# Designing a minibinder, mutation by mutation

The target is the DNA polymerase, beta domain protein region from Desulforamulus.

Target sequence: MDQLPVNITQALEAFCQELRLKLPDNIVEMRLFGSVAKGLAAPDSDIDVLIVLKNKNELAKEIILDTQVEINLKYNVFISIVLKSQNEFTYPIFRQSLFFRNLQEEGVRL

Starting binder sequence: DEDYEEWLKELKKILRKAKDDDGINLEELEEAAEKLAEENPEYRKLIEKMMRVVLRTYRRQRRYQ

The predicted pose of the binder on its target:
Amino acid sequence: MDQLPVNITQALEAFCQELRLKLPDNIVEMRLFGSVAKGLAAPDSDIDVLIVLKNKNELAKEIILDTQVEINLKYNVFISIVLKSQNEFTYPIFRQSLFFRNLQEEGVRL
Amino acid sequence: DEDYEEWLKELKKILRKAKDDDGINLEELEEAAEKLAEENPEYRKLIEKMMRVVLRTYRRQRRYQ
């Protein structure tokens, strides 16, 4: 099994820890997807993270953006966010999408 | 460093506008980021890096709606 570079691992741990601290009781799920989740990452590949929130409000969006920028700069990585509310994540049309199927097959819970 | 914190604050403002899905003018955002890079040439590469990440995030949000 391929191992992630240490800076990517450290960035993901810091990112998730910070968001859980700053958004208590609002995070339903965070999941790694894309090339990093599949073990196909190139040196400048995005770290693709899905975040599902109970409430996709403006304060939560600001906290996520601020944390994304700070972690990307600190660890020299490219975290990229797909943000969904819990309602959006449960819509039947979304659950039948190719994205959702790929997420189920290859996503890694964080 | 006060200059670092000021440009980071301005960059975050630009990036927050990009995260709204309501018909954001990408040319306006790129012009704002270029102006910020011109005003802060020592941070140009960092500004450009963050813009690439946020524009990719914005395009993914639109694709996965």

All structures and binding effects described here are computed, not measured.

## Candidate 1

Q: The starting binder is our working design, and with no reliable pose on the target, it has no contacts to assign. What happens with L15D and K19E in helix 1 and Q61M in helix 3?

A: The candidate is inferior by the score and is dropped. Its placement is also uncertain, so contacts cannot explain the result.

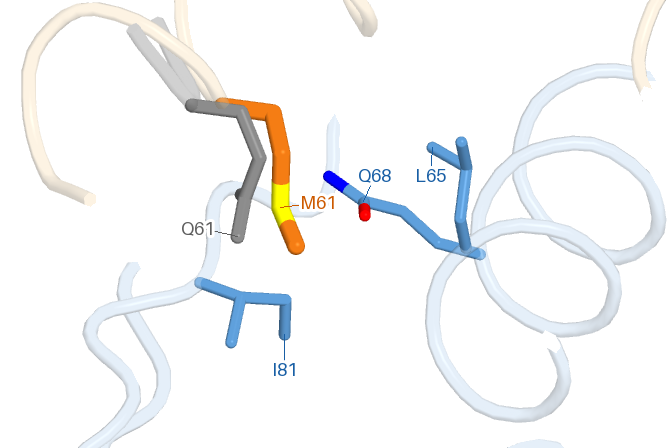
Q61M near target Leu65, Gln68 and Ile81, with the old binder laid onto the new pose, the old side chain gray, the new one orange and target residues blue. In every panel, a dashed line is a polar contact in that particular model; some don't hold up in repeat predictions, and the text doesn't count them.

## Candidate 2

Q: R16Q, K49L and R60L remove three positive charges, none with a known partner. How does the binder respond?

A: Binding is predicted to weaken, so we keep the starting sequence. No dependable pose emerges to show why.

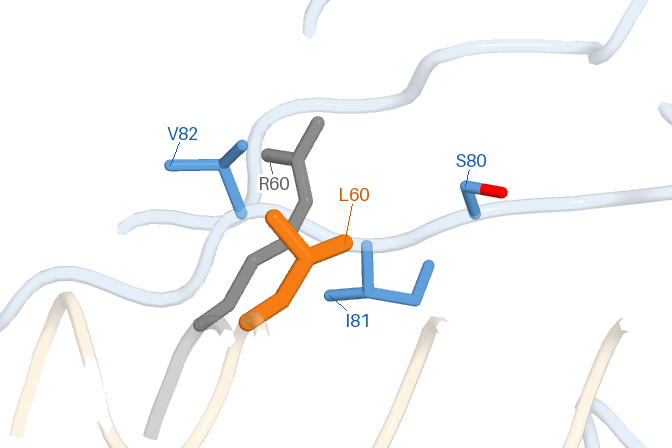
R60L beside target Ser80, Ile81 and Val82, with the old binder overlaid on the new pose.

## Candidate 3

Q: Still without contacts to go on, what should we expect from L8Y and K12H, which put rings on helix 1, together with the charge-preserving R60K?

A: This set is inferior by the score and is not kept. Where the binder sits remains unresolved, as does the cause.

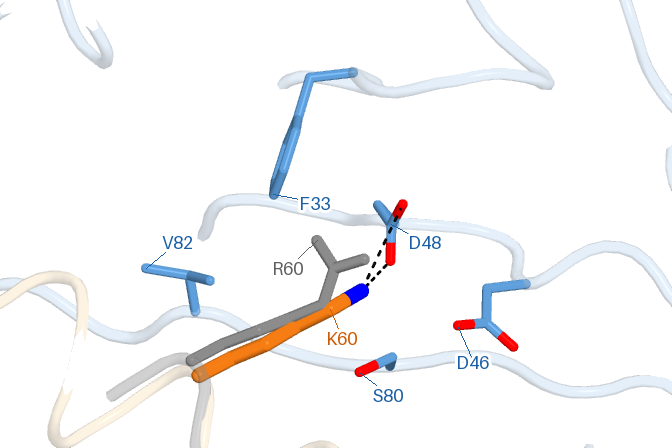
R60K with target Phe33, Asp46, Asp48, Ser80 and Val82.

## Candidate 4

Q: L15I and K49I place a branched, nonpolar isoleucine at two positions with no established partners. Does that help?

A: No, the pair is predicted to weaken binding and is set aside. Again there is no trustworthy interface to interpret.

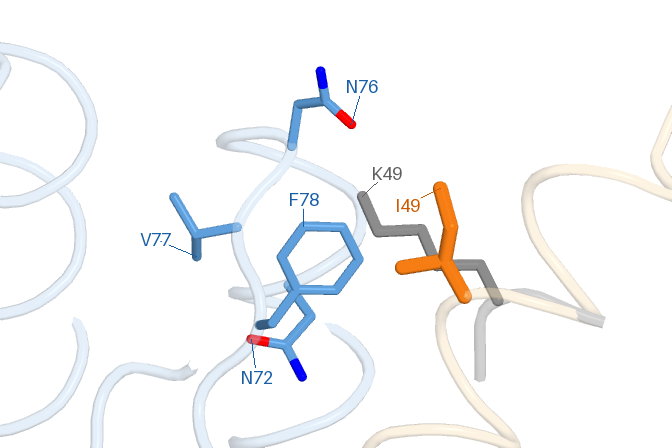
K49I near target Asn72, Asn76, Val77 and Phe78.

## Candidate 5

Q: R16L and K49L trade charges for leucines, while R52K stays positive. With the old residues' contacts unknown, which way does this go?

A: By the score it is inferior, and the working design stands. The pose is too uncertain to suggest a reason.

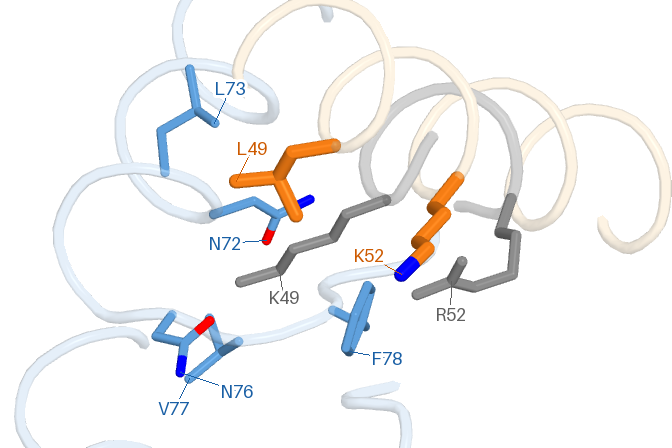
K49L and R52K alongside target Asn72, Leu73, Asn76, Val77 and Phe78.

## Candidate 6

Q: L46D adds an acid early in helix 3, and R60L removes a base farther along. Neither old residue has an assignable contact. What follows?

A: The candidate is far superior by the score and becomes the working design. It adopts a well-defined pose, with binder Asp46 against target Leu73 and binder Leu60 against target Asp48 and Val82. Leucine plausibly suits the nonpolar valine, but R60L also appears in the inferior candidate 2. The gain may therefore depend on L46D or on the combination.

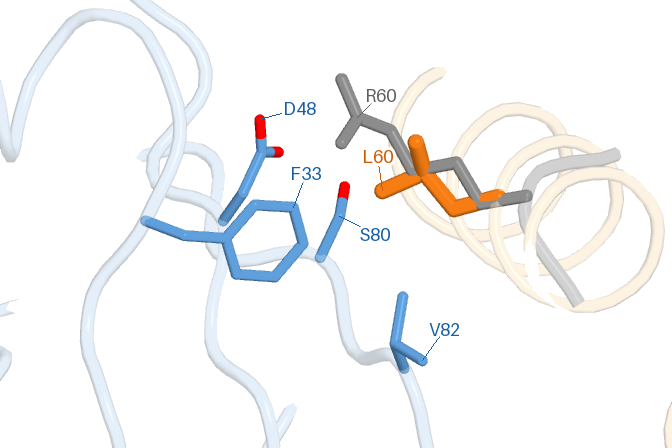
R60L among target Phe33, Asp48, Ser80 and Val82.

## Candidate 7

Q: Binder Arg56 forms salt bridges with target Asp46 and Asp48 and touches Ser80. Binder Thr57 rests on target Ile81, hydrogen bonding to its backbone and to Gln68. What do R56T and T57N do?

A: They are predicted to weaken binding greatly and are discarded. Binder Asn57 keeps both hydrogen bonds, but Thr56 reaches only target Ser80. Losing the bridges to the two aspartates is the likeliest cause, despite a new one from binder Asp20 to target Lys61, though neither mutation is tested alone.

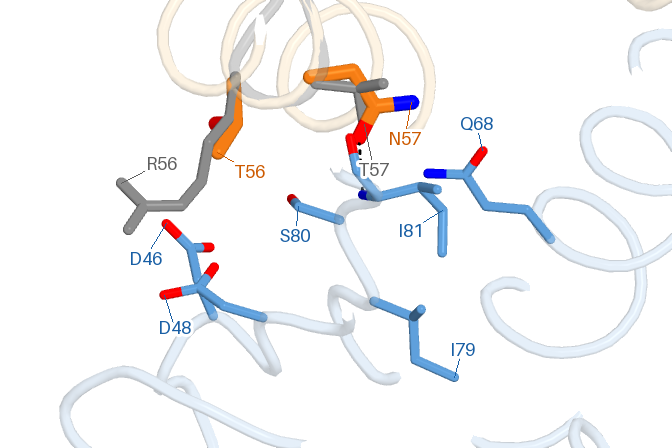
T57N and R56T with target Asp46, Asp48, Gln68, Ile79, Ser80 and Ile81.

## Candidate 8

Q: Binder Leu8 only grazes target Val69 and Leu73. Binder Tyr64 lies against target Val82 and Phe99, its backbone hydrogen bonding to Lys84. How do L8Y and Y64V fare?

A: The result is inferior by the score, so neither stays. Binder Tyr8 settles onto target Val69 and Leu73 and bonds to the Glu70 backbone, while binder Val64 retains the old partners. Elsewhere, binder Lys12 switches its salt bridge from target Glu70 to Asp66, which binder Arg16 releases. That rearrangement, or the smaller surface of valine, may outweigh the gains.

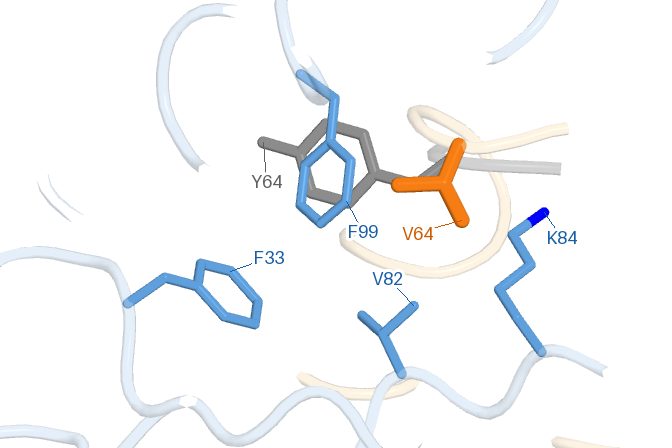
Y64V beside target Phe33, Val82, Lys84 and Phe99.

## Candidate 9

Q: Binder Arg16 touches target Leu65 and pairs with Asp66. Binder Thr57 bonds to target Gln68 and the Ile81 backbone, and binder Gln61 to the target's Leu83 backbone. What comes of R16E, T57A and Q61E?

A: Predicted binding weakens sharply, and the candidate is rejected. The binder no longer has a reliable pose. Plausibly, its Glu16 is repelled by the target's acids, while the Ala57 and Glu61 side chains cannot donate hydrogen bonds. Their separate costs are unknown.

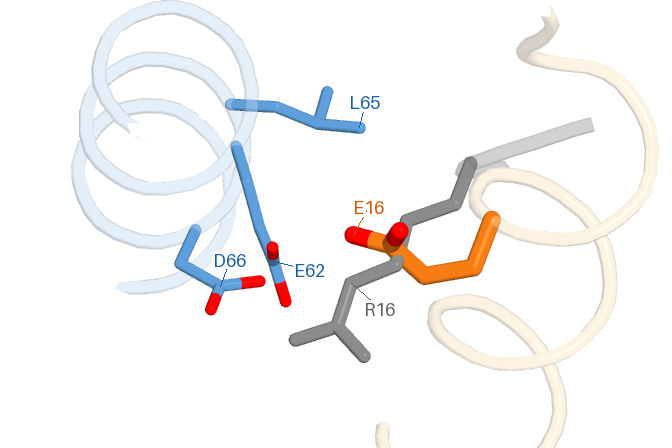
R16E near target Glu62, Leu65 and Asp66.

## Candidate 10

Q: Binder Trp7 leans on target Leu73, binder Arg16 on target Leu65 with a bridge to Asp66, and binder Gln61 on target Leu83 with a bond to its backbone. What about W7M, R16K and Q61N?

A: Together they are predicted to strengthen binding, and all three enter the working design. Binder Met7 makes no lasting contact, and Lys16 keeps only target Leu65. Binder Asn61, however, bonds to the backbones of both target Ile81 and Leu83. The shorter amide may fit this strand better, although its effect is not isolated.

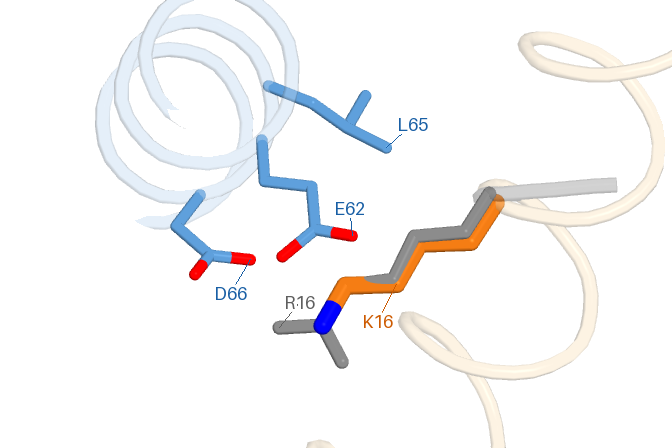
R16K beside target Glu62, Leu65 and Asp66.

## Candidate 11

Q: Binder Asp46 touches target Leu73, and binder Met50 covers target Val69 and Leu73. Binder Lys49 hydrogen bonds to target Asn76 and lies along Phe78. Where do D46E, K49R and M50K lead?

A: They lead to a candidate far inferior by the score, which is dropped. Its pose cannot be assigned with confidence. The first two mutations preserve charge, so suspicion falls on M50K for bringing a charge to a nonpolar patch, but any of the three could contribute.

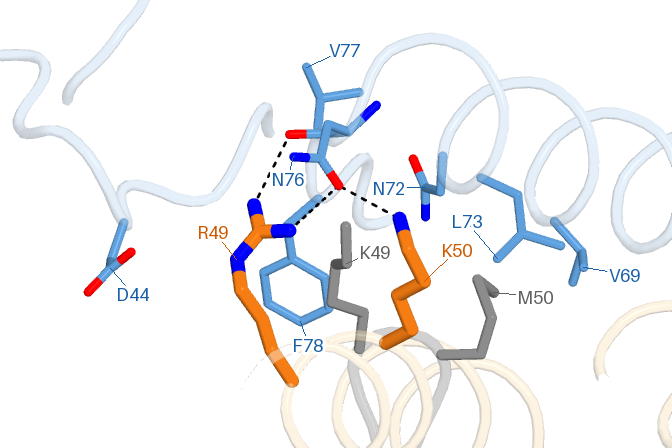
M50K and K49R with target Asp44, Val69, Asn72, Leu73, Asn76, Val77 and Phe78.

## Candidate 12

Q: Binder Val53 nestles against target Gln68 and Phe78, while the binder's terminal Gln65 just brushes target Lys84. What is the effect of V53T and Q65Y?

A: Binding is predicted to weaken considerably, and both are left behind. Binder Thr53 touches target Phe78 and Ile79 but no longer Gln68. Binder Tyr65 reaches target Phe99 and bonds through its backbone to Ser97, while binder Tyr64 loses its bond to target Lys84 and binder Lys19 its bridge to target Glu58. A hydroxyl at a packed site, or a rearranged tail, could be responsible.

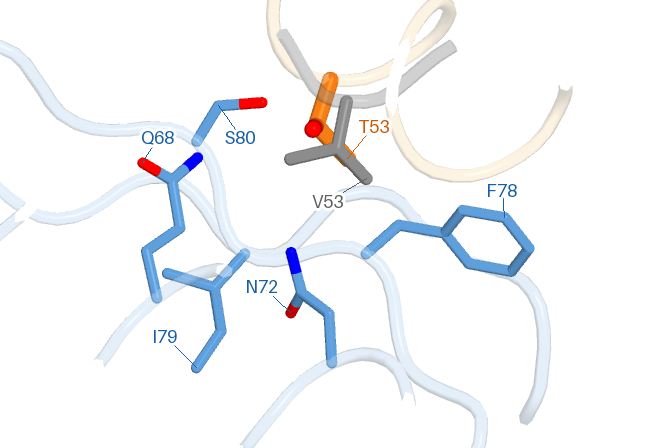
V53T among target Gln68, Asn72, Phe78, Ile79 and Ser80.

## Candidate 13

Q: Binder Arg56 bridges target Asp46 and Asp48, while binder Thr57 and Asn61 between them bond to target Gln68 and the Ile81 and Leu83 backbones. What if we make R56H, T57V and N61V?

A: By the score this is far inferior, and the working design is unchanged. No convincing pose remains. Valine side chains cannot hydrogen bond, and histidine is shorter than arginine and mostly neutral, so the combination probably dismantles a polar network that positions helix 3.

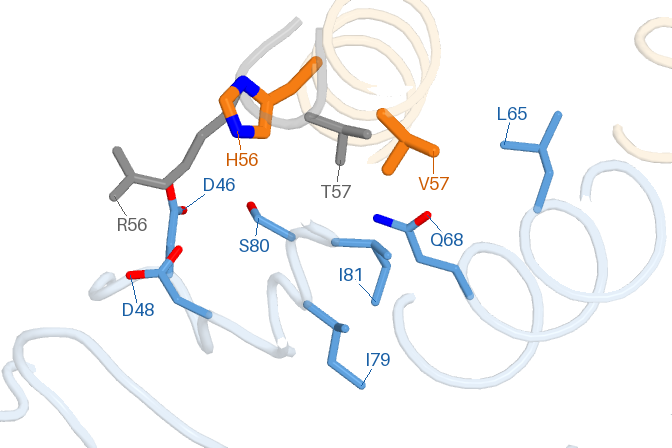
R56H and T57V near target Asp46, Asp48, Leu65, Gln68, Ile79, Ser80 and Ile81.

## Candidate 14

Q: Binder Lys12 lies across target Asp66 and Val69 and forms a salt bridge with Glu70. Binder Asp20 sits near the like-charged target Glu58. How do K12L and D20E turn out?

A: A large weakening of binding is predicted, so neither is adopted. Binder Leu12 merely touches target Glu70, and binder Glu20 has no consistent partner. The pose shifts, breaking the links from binder Lys19 to target Glu58 and from binder Lys49 to target Asn76. The lost positive charge may have helped hold helix 1 in register.

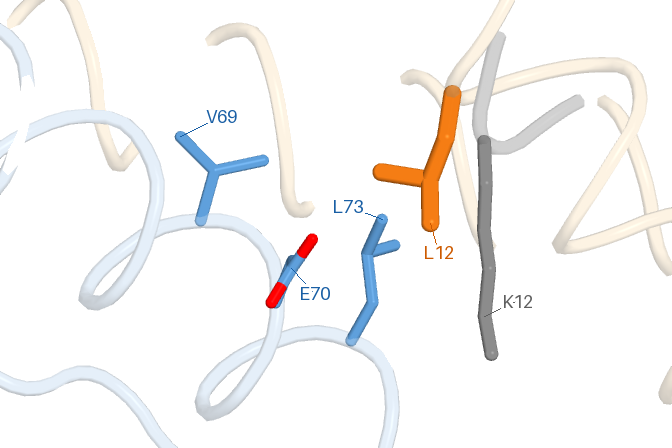
K12L with target Val69, Glu70 and Leu73, the old binder superimposed on the new pose.

## Candidate 15

Q: Binder Arg52 pairs with target Asp46, bonds to the Asp44 backbone and rests on Phe78. Binder Tyr64 contacts target Phe33, Val82 and Phe99, with a backbone bond to Lys84. What results from R52N and Y64R?

A: The candidate proves far inferior by the score and goes no further. Its placement becomes uncertain. Asparagine lacks the reach and charge for the acidic loop, and arginine brings charge to a nonpolar cluster, so either mutation could account for the loss.

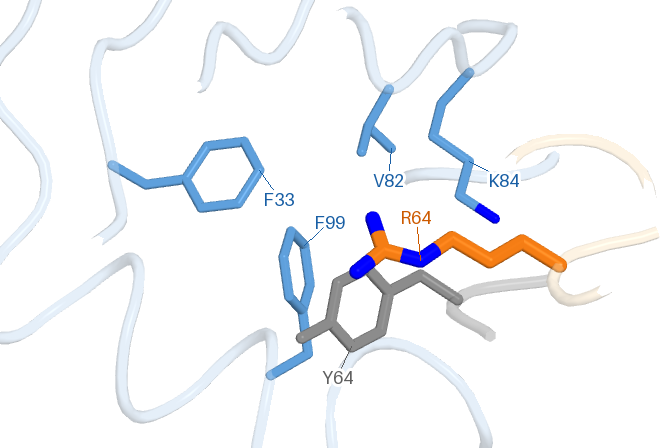
Y64R near target Phe33, Val82, Lys84 and Phe99.

## Candidate 16

Q: Binder Leu8 makes only glancing contact with target Val69 and Leu73, and binder Lys16 touches target Leu65. What do you expect of L8K and K16R?

A: They are predicted to strengthen binding, and the working design takes both. Binder Lys8 lies on target Leu73 and forms a salt bridge with Glu70. The restored binder Arg16 keeps target Leu65 and bridges both Glu62 and Asp66. Better charge pairing along this acidic helix is the likely benefit, even though binder Glu5 now sits near target Glu70.

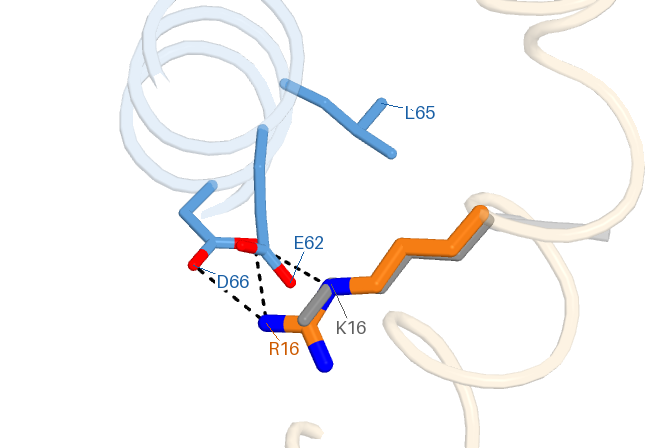
K16R alongside target Glu62, Leu65 and Asp66.

## Candidate 17

Q: Binder Lys8 engages target Glu70 and Leu73, and binder Met50 now spans target Val69, Asn72 and Leu73. How does the design take K8I and M50Y?

A: It comes out inferior by the score, and the pair is discarded. Binder Ile8 keeps only target Leu73, and binder Tyr50 only target Asn72. Binder Lys12 moves its bridge to target Asp66, so target Glu70 loses both lysine partners. That loss and a poorer fit of the rigid ring are both plausible causes.

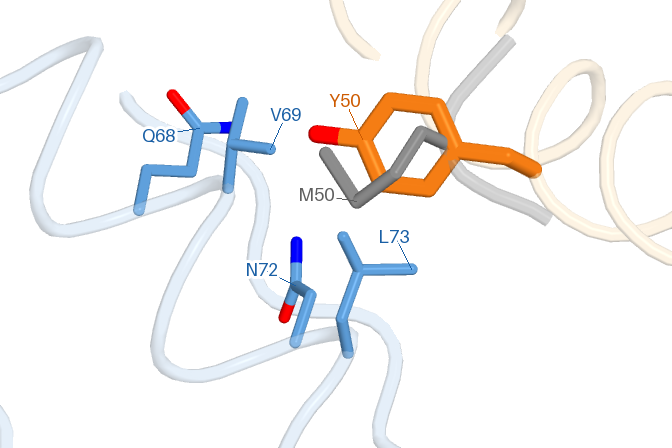
M50Y beside target Gln68, Val69, Asn72 and Leu73.

## Candidate 18

Q: Binder Arg16 touches target Leu65 and bridges Glu62 and Asp66, while binder Lys49 bonds to target Asn76 and lies on Phe78. What changes with R16K and K49L?

A: The candidate is about level by the score, so the working design stays. Binder Lys16 makes the same salt bridges, and Leu49 touches target Asn76 and Phe78 without the hydrogen bond. This suggests that either base can serve at binder position 16, and that packing may suffice at 49.

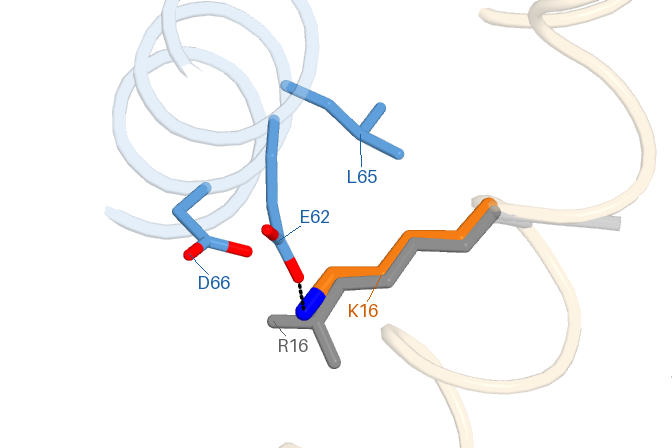
R16K with target Glu62, Leu65 and Asp66.

## What the target wants from a binder

Candidate 16 is the best design overall and is far superior to the start by the score. It carries W7M, L8K, L46D, R60L and Q61N.

Final binder sequence: DEDYEEMKKELKKILRKAKDDDGINLEELEEAAEKLAEENPEYRKDIEKMMRVVLRTYRLNRRYQ

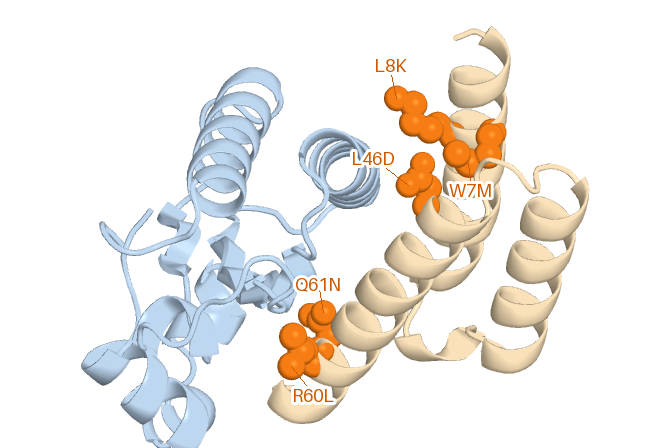
The whole final complex, with the target pale blue, the binder pale orange and side chains that differ from the start as orange spheres.

Because the mutations come in groups, preferences at single positions are inferences. On binder helix 1, the predictions favor positive side chains facing the target's acidic helix: Lys8 and Lys12 for target Glu70, arginine or lysine at 16 for target Glu62 and Asp66, and Lys19 for target Glu58. Binder Leu15 adds nonpolar contact with target Leu65.

On helix 3, they favor Arg52 and Arg56 for the acidic patch at target Asp46 and Asp48, and the short polar Thr57 and Asn61 for the target backbone at Ile81 and Leu83. Packing surrounds these bonds: binder Met50 on target Val69 and Leu73, binder Val53 on target Phe78, binder Leu60 on target Val82, and binder Tyr64 on target Phe99. Binder Asp46 arrives with Leu60 when the pose first becomes clear, although its own contact does little to explain that gain. Binder position 49 appears to accept lysine or leucine.

The predictions disfavor combinations that strip positive charge from binder positions 12, 52 or 56, reverse it at 16, remove the hydrogen bond donors at 57 and 61, or put charged or more polar side chains at 50, 53 and 64.